The target is limonene-1,2-epoxide hydrolase from Pseudomonadota.

Target sequence: MSNIPTVAAFIAAWGKQDIEEIMGFFAENAIYHNIPLDPVQGIEAVRQTITQFVTMGSAIEFDTHFIAEDANGVVLTERTDKFQIKEQWLELPVMGTFEFADGKITKWRDYFDIGQFQQQLAAINAAA

Starting nanobody, numbered sequentially along the chain: QVQLQESGGGLVQAGGSLRLSCAASGSDFSINLMGWYRQAPGKQRELLASIYGNGKTEYADSVKDRFTISRDNAKNTVYLQINSLKPEDTAVYYCNSKPVLRLRNTDDYWGQGTQVTVSS

In silico complex, binder last:
């Protein structure tokens, strides 16, 4: 059974900024790891991190360019993650991995350039 | 680097109110999760209220009907209105910032605290 439709639905939930729908995809002890940063583990820590990102933008668009699944059910994505902040768009190229058990995400790792994130955020805040 | 400075504490009679302020310098204030904690002598520091960049709030059950957190992103300031104060509210009150962009081994940012003393 493919996990690709589940990841597509998860990405769509971010575009809706629906925190409860997003949280429904995670296993109880899931690890969420934005690779340049420290990982967080467990549904409470994951919820806080998700809420910080969802509330960061007035609009969110995760644009998926490629998606694939390996033989073990791990889903790989190449995306551009976009957040509208103070009426400007922060756009971040991301490679992500999703591990699954029982149809739930057990580990989500996103690889990206933290410098691009920081520079764009600084530029947005300076222009405001 | 974020620096946080609390103000607005002091001595107040039971039933009174105070408005605490936390001014943040530098940084990504508008996207950071801001919070207020307190610590009474001999007790662990406890979370009272949190506020997200868009104004969404969360409260500890023990203070939910008496305390109000708010933020002014234009002034880089977070507030805690504390009403109907009781002697058991006596503590040092701390401002906290949880950055979205937390690099490895980076702790939260904390202020130095402001003393609130409630007399009977």
């Amino acid at each position: 059974m493919s996990n690709i439709p589940t990841v597509a639905a998860f990405i769509a939930a971010w575009g809706k900024q629906d925190i409860e729908e997003i949280m429904g995809f995670f296993a109880e002890n899931a690890i969420y790891h934005n690779i340049p940063l420290d990982p967080v583990q467990g549904i409470e820590a994951v919820r806080q991190t998700i809420t910080q990102f969802v509330t960061m933008g007035s609009a969110i668009e995760f644009d998926t360019h490629f998606i694939a699944e390996d033989a073990n059910g791990v889903v790989l994505t190449e995306r551009t993650d976009k957040f509208q902040i103070k009426e400007q768009w922060l756009e971040l190229p991301v490679m992500g991995t999703f591990e699954f058990a029982d149809g739930k995400i057990t580990k989500w790792r996103d690889y990206f350039d933290i410098g691009q994130f920081q520079q764009q955020l600084a530029a947005i805040n300076a222009a405001a | 680097q974020v620096q946080l400075q609390e103000s607005g504490g002091g001595l107040v009679q039971a039933g009174g109110s105070l408005r605490l302020s936390c001014a943040a310098s530098g940084s990504d204030f508008s996207i950071n999760l801001m919070g207020w904690y307190r610590q009474a002598p001999g007790k662990q520091r406890e979370l009272l209220a949190s506020i997200y960049g868009n104004g969404k709030t969360e409260y500890a059950d023990s203070v939910k009907d008496r305390f109000t957190i708010s933020r002014d992103n234009a002034k880089n300031t977070v507030y805690l209105q504390i009403n109907s104060l009781k002697p058991e509210d006596t503590a040092v009150y701390y401002c906290n910032s949880k950055p979205v962009l937390r690099l490895r081994n980076t702790d939260d940012y904390w202020g130095q605290g402001t003393q609130v003393t409630v007399s009977s």

All structures and binding effects described here are computed, and none has been measured.

The first variant is Asn54Thr, in the nanobody's CDR2, where the asparagine rests against the target's Thr55. The calculation strongly disfavors it and finds no reliable binding arrangement. Threonine branches close to the backbone, which may suit this loop poorly. The starting design remains the baseline.

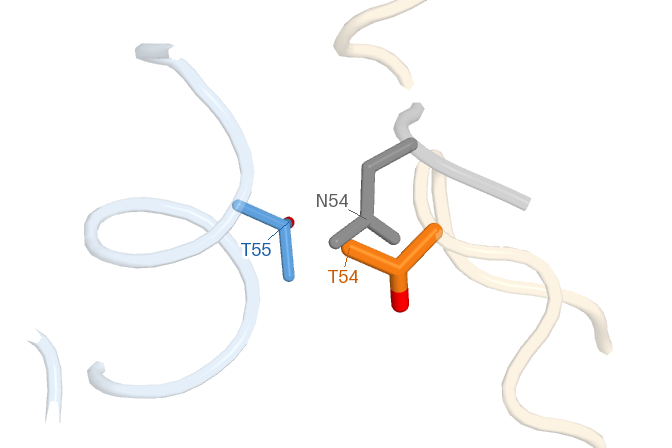
Asn54Thr beside Thr55, with the old side chain in gray, the new one in orange and target residues in blue. Here and below, any dashes link polar atoms that lie close in one sampled model; the text follows the consensus of the predictions, so the two can differ.

Tyr52Asn, also in CDR2, replaces a ring that lies across Thr51, Gln52 and Thr55 on a target helix. Predicted affinity decreases sharply, and the model cannot settle on a complex. A small amide probably cannot cover the surface that tyrosine does.

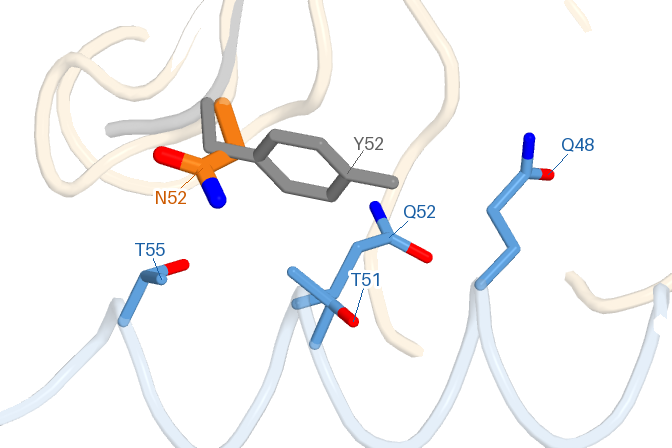
Tyr52Asn laid onto the baseline's pose, with the target's Gln48, Thr51, Gln52 and Thr55.

In CDR1, Leu33 sits against the target's Gln48 and Gln52. The Leu33Phe variant ranks far lower, with no dependable placement on the target. Both side chains are hydrophobic, so the trouble may be the width and rigidity of the ring.

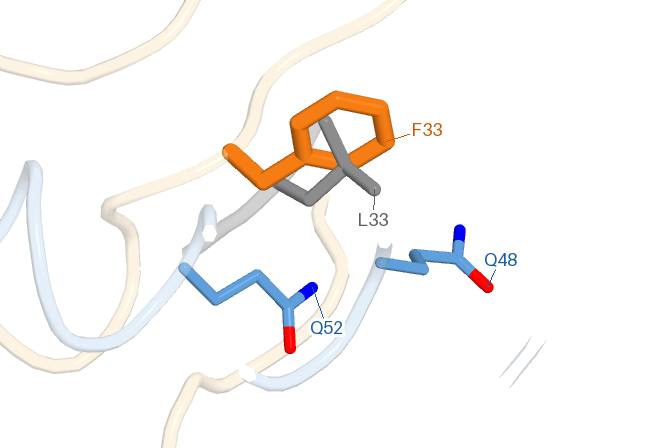
Leu33Phe near the target's Gln48 and Gln52.

The next variant pairs Asp28Tyr with Asn54Thr. Asp28, in CDR1, only grazes the target's Leu121 and Asn125, while Asn54 meets Thr55. The pair is much less likely to bind, by the model, and its position is uncertain. Asn54Thr alone had the same effect, so this says little about the tyrosine.

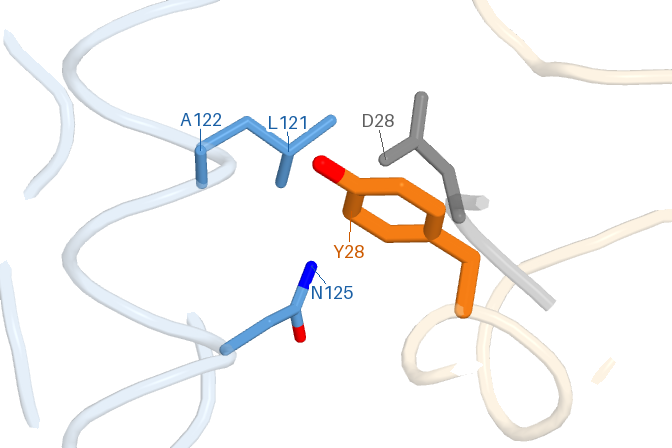
Asp28Tyr with the target's Leu121, Ala122 and Asn125.

Val100Ser changes a CDR3 residue that leans on the target's Phe53. This variant is predicted to bind far more weakly, and no convincing complex emerges. A small hydroxyl side chain is likely a poor substitute for hydrocarbon beside that aromatic ring.

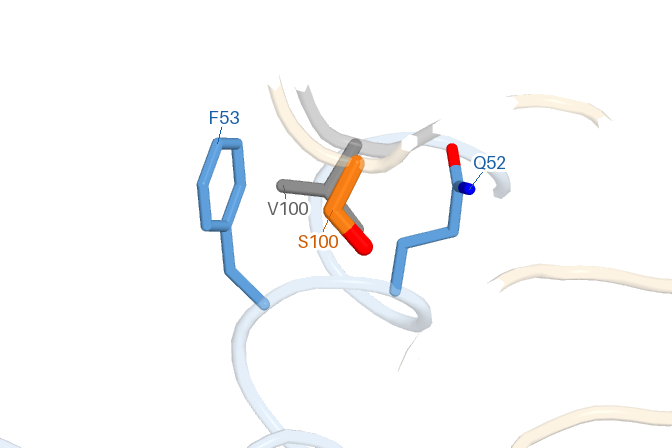
Val100Ser next to the target's Gln52 and Phe53.

Further along CDR3, Asn105His alters a residue that just brushes the target's Asp38. Predicted affinity is essentially unchanged. His105 makes a backbone hydrogen bond to Asp38, and the nanobody's Arg104 gains contact with the target's Leu37. These additions bring no clear advantage, and the baseline keeps its asparagine.

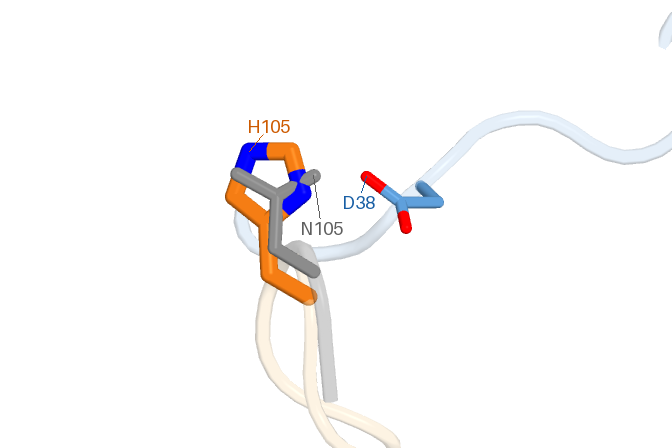
Asn105His beside the target's Asp38.

Tyr52Leu puts an aliphatic side chain where the tyrosine covers the target's Thr51, Gln52 and Thr55. It is heavily disfavored by the calculation, which cannot place the nanobody with any certainty. With both asparagine and leucine faring poorly, the site appears to need something particular to tyrosine, perhaps its broad, flat ring.

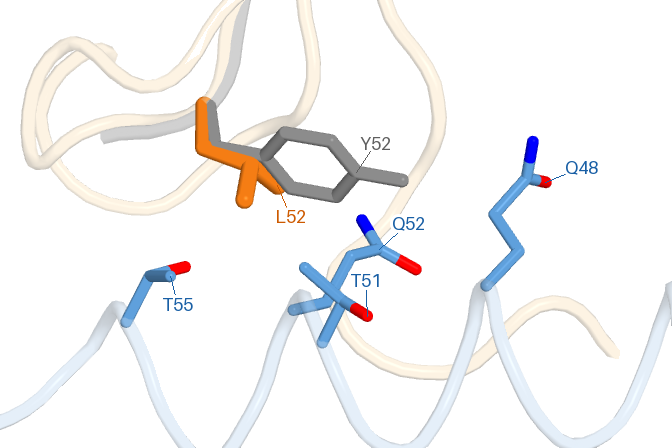
Tyr52Leu overlaid on the baseline's pose, with the target's Gln48, Thr51, Gln52 and Thr55.

Asp28Arg reverses the charge of the residue lying loosely beside the target's Leu121 and Asn125. The variant ranks far below the baseline, and its binding mode is unresolved. Such light contacts do not explain so large a drop, though the new charge or extra length could be responsible.

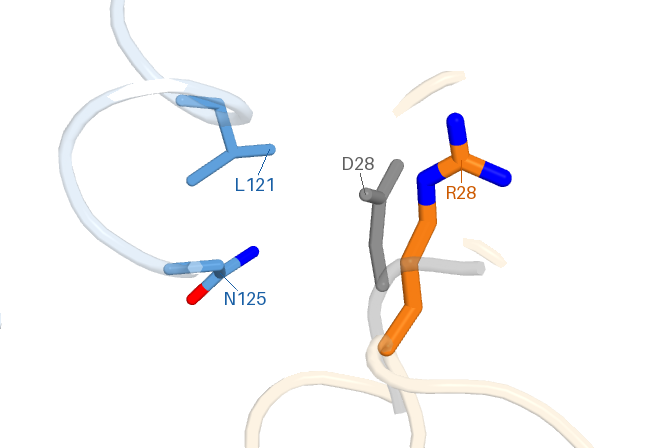
Asp28Arg near the target's Leu121 and Asn125.

Leu33Arg brings a long, charged side chain to the spot against the target's Gln48 and Gln52. It ranks about level with the baseline and is not kept. Arg33 retains only a glancing contact with Gln52, and the nanobody's Tyr52 and Lys56 lose their contacts with Gln52 and Thr51, respectively. In exchange, its Ser30 hydrogen-bonds to Asn125, Ile31 reaches Phe117, and Asn54 forms a backbone hydrogen bond with Thr55. Flexible arginine may be able to bend aside where phenylalanine could not.

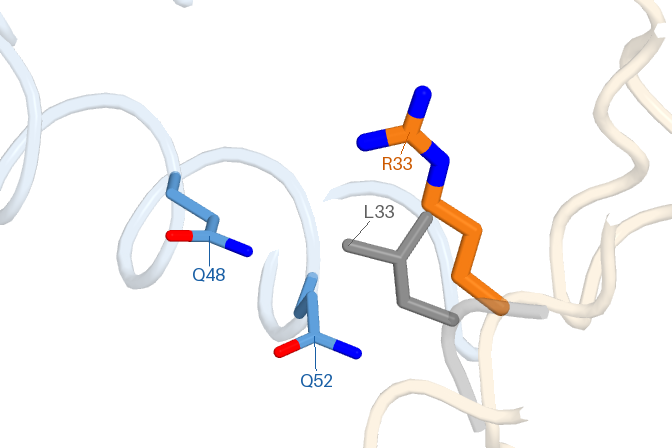
Leu33Arg with the target's Gln48 and Gln52.

Leu101Met changes a CDR3 residue nestled against the target's Ile114 and Phe117. Predicted affinity increases, making this the new baseline. Met101 keeps those partners and adds Leu37, Phe53 and Phe112, while the nanobody's Asp28 gains a hydrogen bond to the target's Asn125. The longer, unbranched side chain probably threads further into this hydrophobic pocket than leucine can.

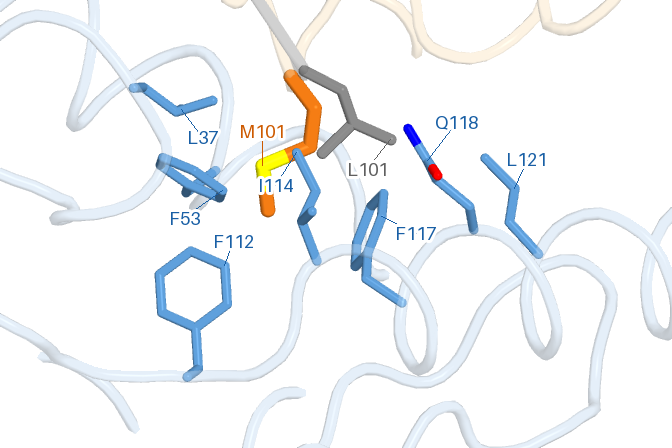
Leu101Met among the target's Leu37, Phe53, Phe112, Ile114, Phe117, Gln118 and Leu121.

Next door, Arg102 makes only light contact with the target's Leu37, Gln48 and Gln52. With Arg102Phe, the nanobody is predicted to bind much more weakly, and the model offers no trustworthy arrangement. A rigid, nonpolar ring may be a poor match for the nearby glutamines.

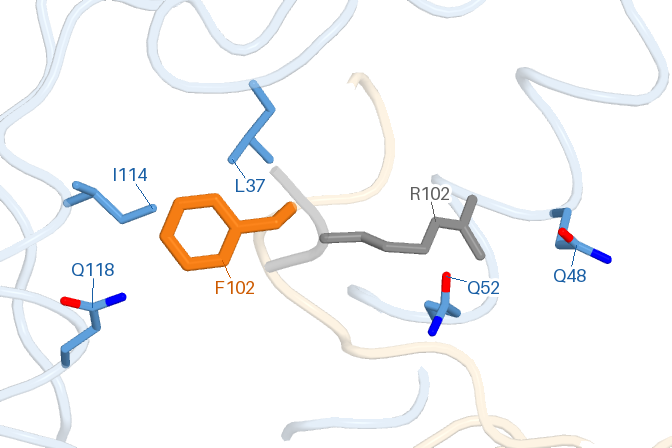
Arg102Phe laid onto the baseline's pose, with the target's Leu37, Gln48, Gln52, Ile114 and Gln118.

Arg102Ile replaces that same arginine, near the target's Leu37, Gln48 and Gln52, with a compact hydrophobic residue. It ranks lower, though by less than the phenylalanine variant. Ile102 still skims Leu37 but no longer reaches either glutamine. Together, the two results suggest that arginine's reach or polar tip matters more than its sparse contacts imply.

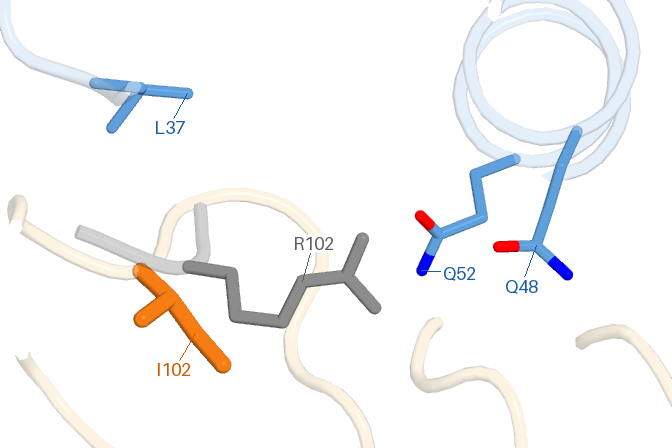
Arg102Ile near the target's Leu37, Gln48 and Gln52.

Val100Pro and Leu103Pro arrive together in CDR3. In the current baseline, Val100 contacts the target's Phe53 and Met56, and Leu103 shares a backbone hydrogen bond with Asp38. The calculation favors the pair, and both prolines are carried forward.

Pro100 keeps valine's partners and adds the target's Gln52. Pro103, which has no backbone NH, loses the hydrogen bond and lightly touches Pro36, Leu37, Ile114 and Gln118. Meanwhile, the nanobody's Asp28 trades its hydrogen bond to Asn125 for close contact with that residue and a salt bridge to Lys86. The prolines may stiffen the loop in a useful shape, but neither can be credited individually.

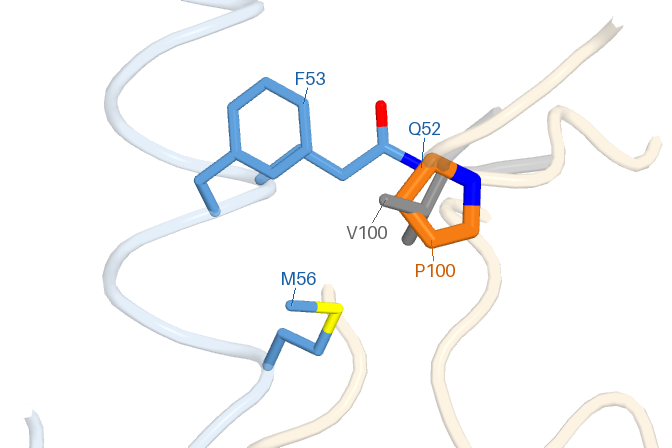
Val100Pro against the target's Gln52, Phe53 and Met56.

Asp28Gly with Asn105Tyr changes both the aspartate that meets the target's Lys86 and Asn125 and the asparagine on the fringe of Asp38. Predicted affinity falls steeply. Gly28 has no salt bridge and only faint contact with Asn125, while Tyr105 stays marginal to Asp38. Losing the charge pair is a plausible cause, consistent with the Asp28Arg result, although the tyrosine may contribute.

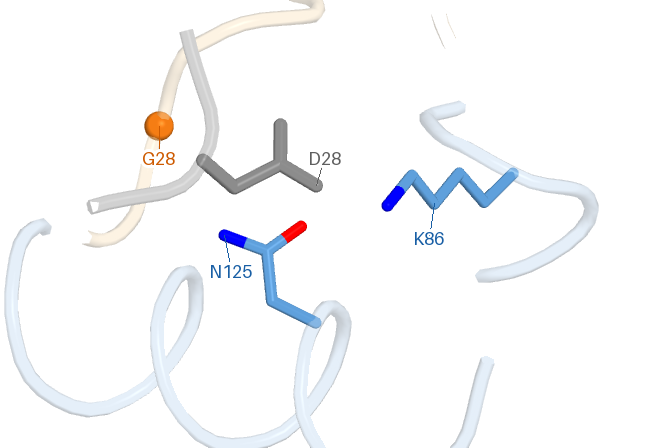
Asp28Gly with the target's Lys86 and Asn125.

Gly53Ala adds a methyl group in CDR2, where the glycine lies just within reach of the target's Thr55. By the model, this variant is more likely to bind, and it becomes the baseline. Ala53 lightly touches both Thr55 and Met56. The methyl may fill a small gap or steady the loop, since the added contact alone is modest.

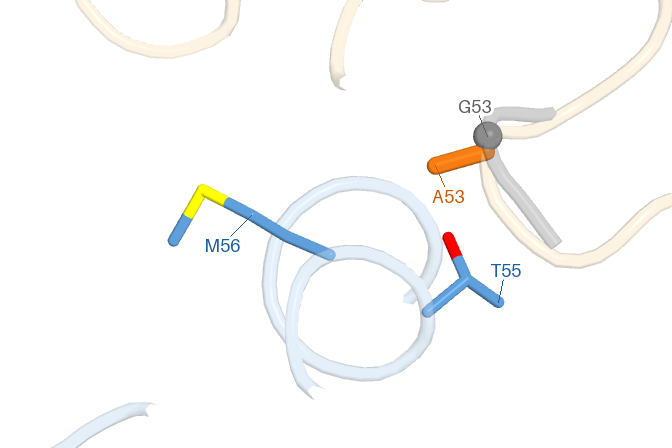
Gly53Ala beside the target's Thr55 and Met56.

The best design overall carries Gly53Ala, Val100Pro, Leu101Met and Leu103Pro. It ranks far higher than the starting nanobody, and its interface is predicted with confidence.

Final sequence: QVQLQESGGGLVQAGGSLRLSCAASGSDFSINLMGWYRQAPGKQRELLASIYANGKTEYADSVKDRFTISRDNAKNTVYLQINSLKPEDTAVYYCNSKPPMRPRNTDDYWGQGTQVTVSS

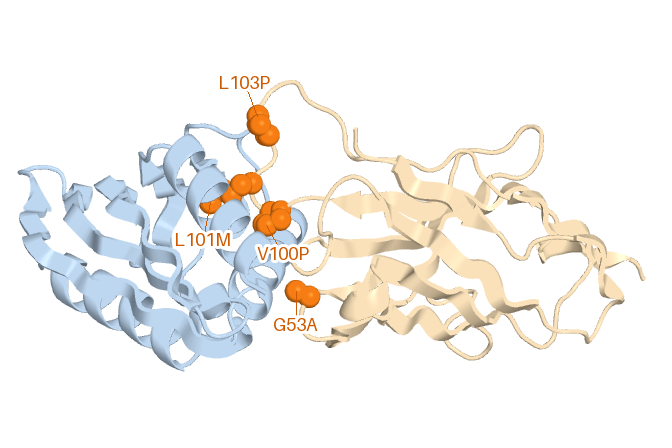
The final complex, with the target in pale blue, the nanobody in pale orange and the side chains that differ from the start as orange spheres.

For this target, the predictions favor a hydrophobic CDR3 core. Flexible methionine at nanobody position 101 reaches the target's Leu37, Phe53, Phe112, Ile114 and Phe117. Prolines at 100 and 103, tested only as a pair, flank it against Phe53 and Ile114, and Arg104 hydrogen-bonds to the target's backbone at Ile35 and Pro36. Position 100 appears to need a nonpolar residue, whereas 102 does better with arginine than with either hydrophobic replacement.

Along the target helix running through Gln48 to Met56, the calculations prefer tyrosine at nanobody position 52, alanine at 53 and asparagine at 54, with leucine or arginine tolerated at 33. Ile31, Lys56 and Lys98 also contact this helix, though they were never varied. At position 28, the model favors keeping aspartate, within reach of the target's Lys86. It argues against shrinking Tyr52, placing phenylalanine at 33 or 102, putting serine at 100 or threonine at 54, and reversing the charge at 28.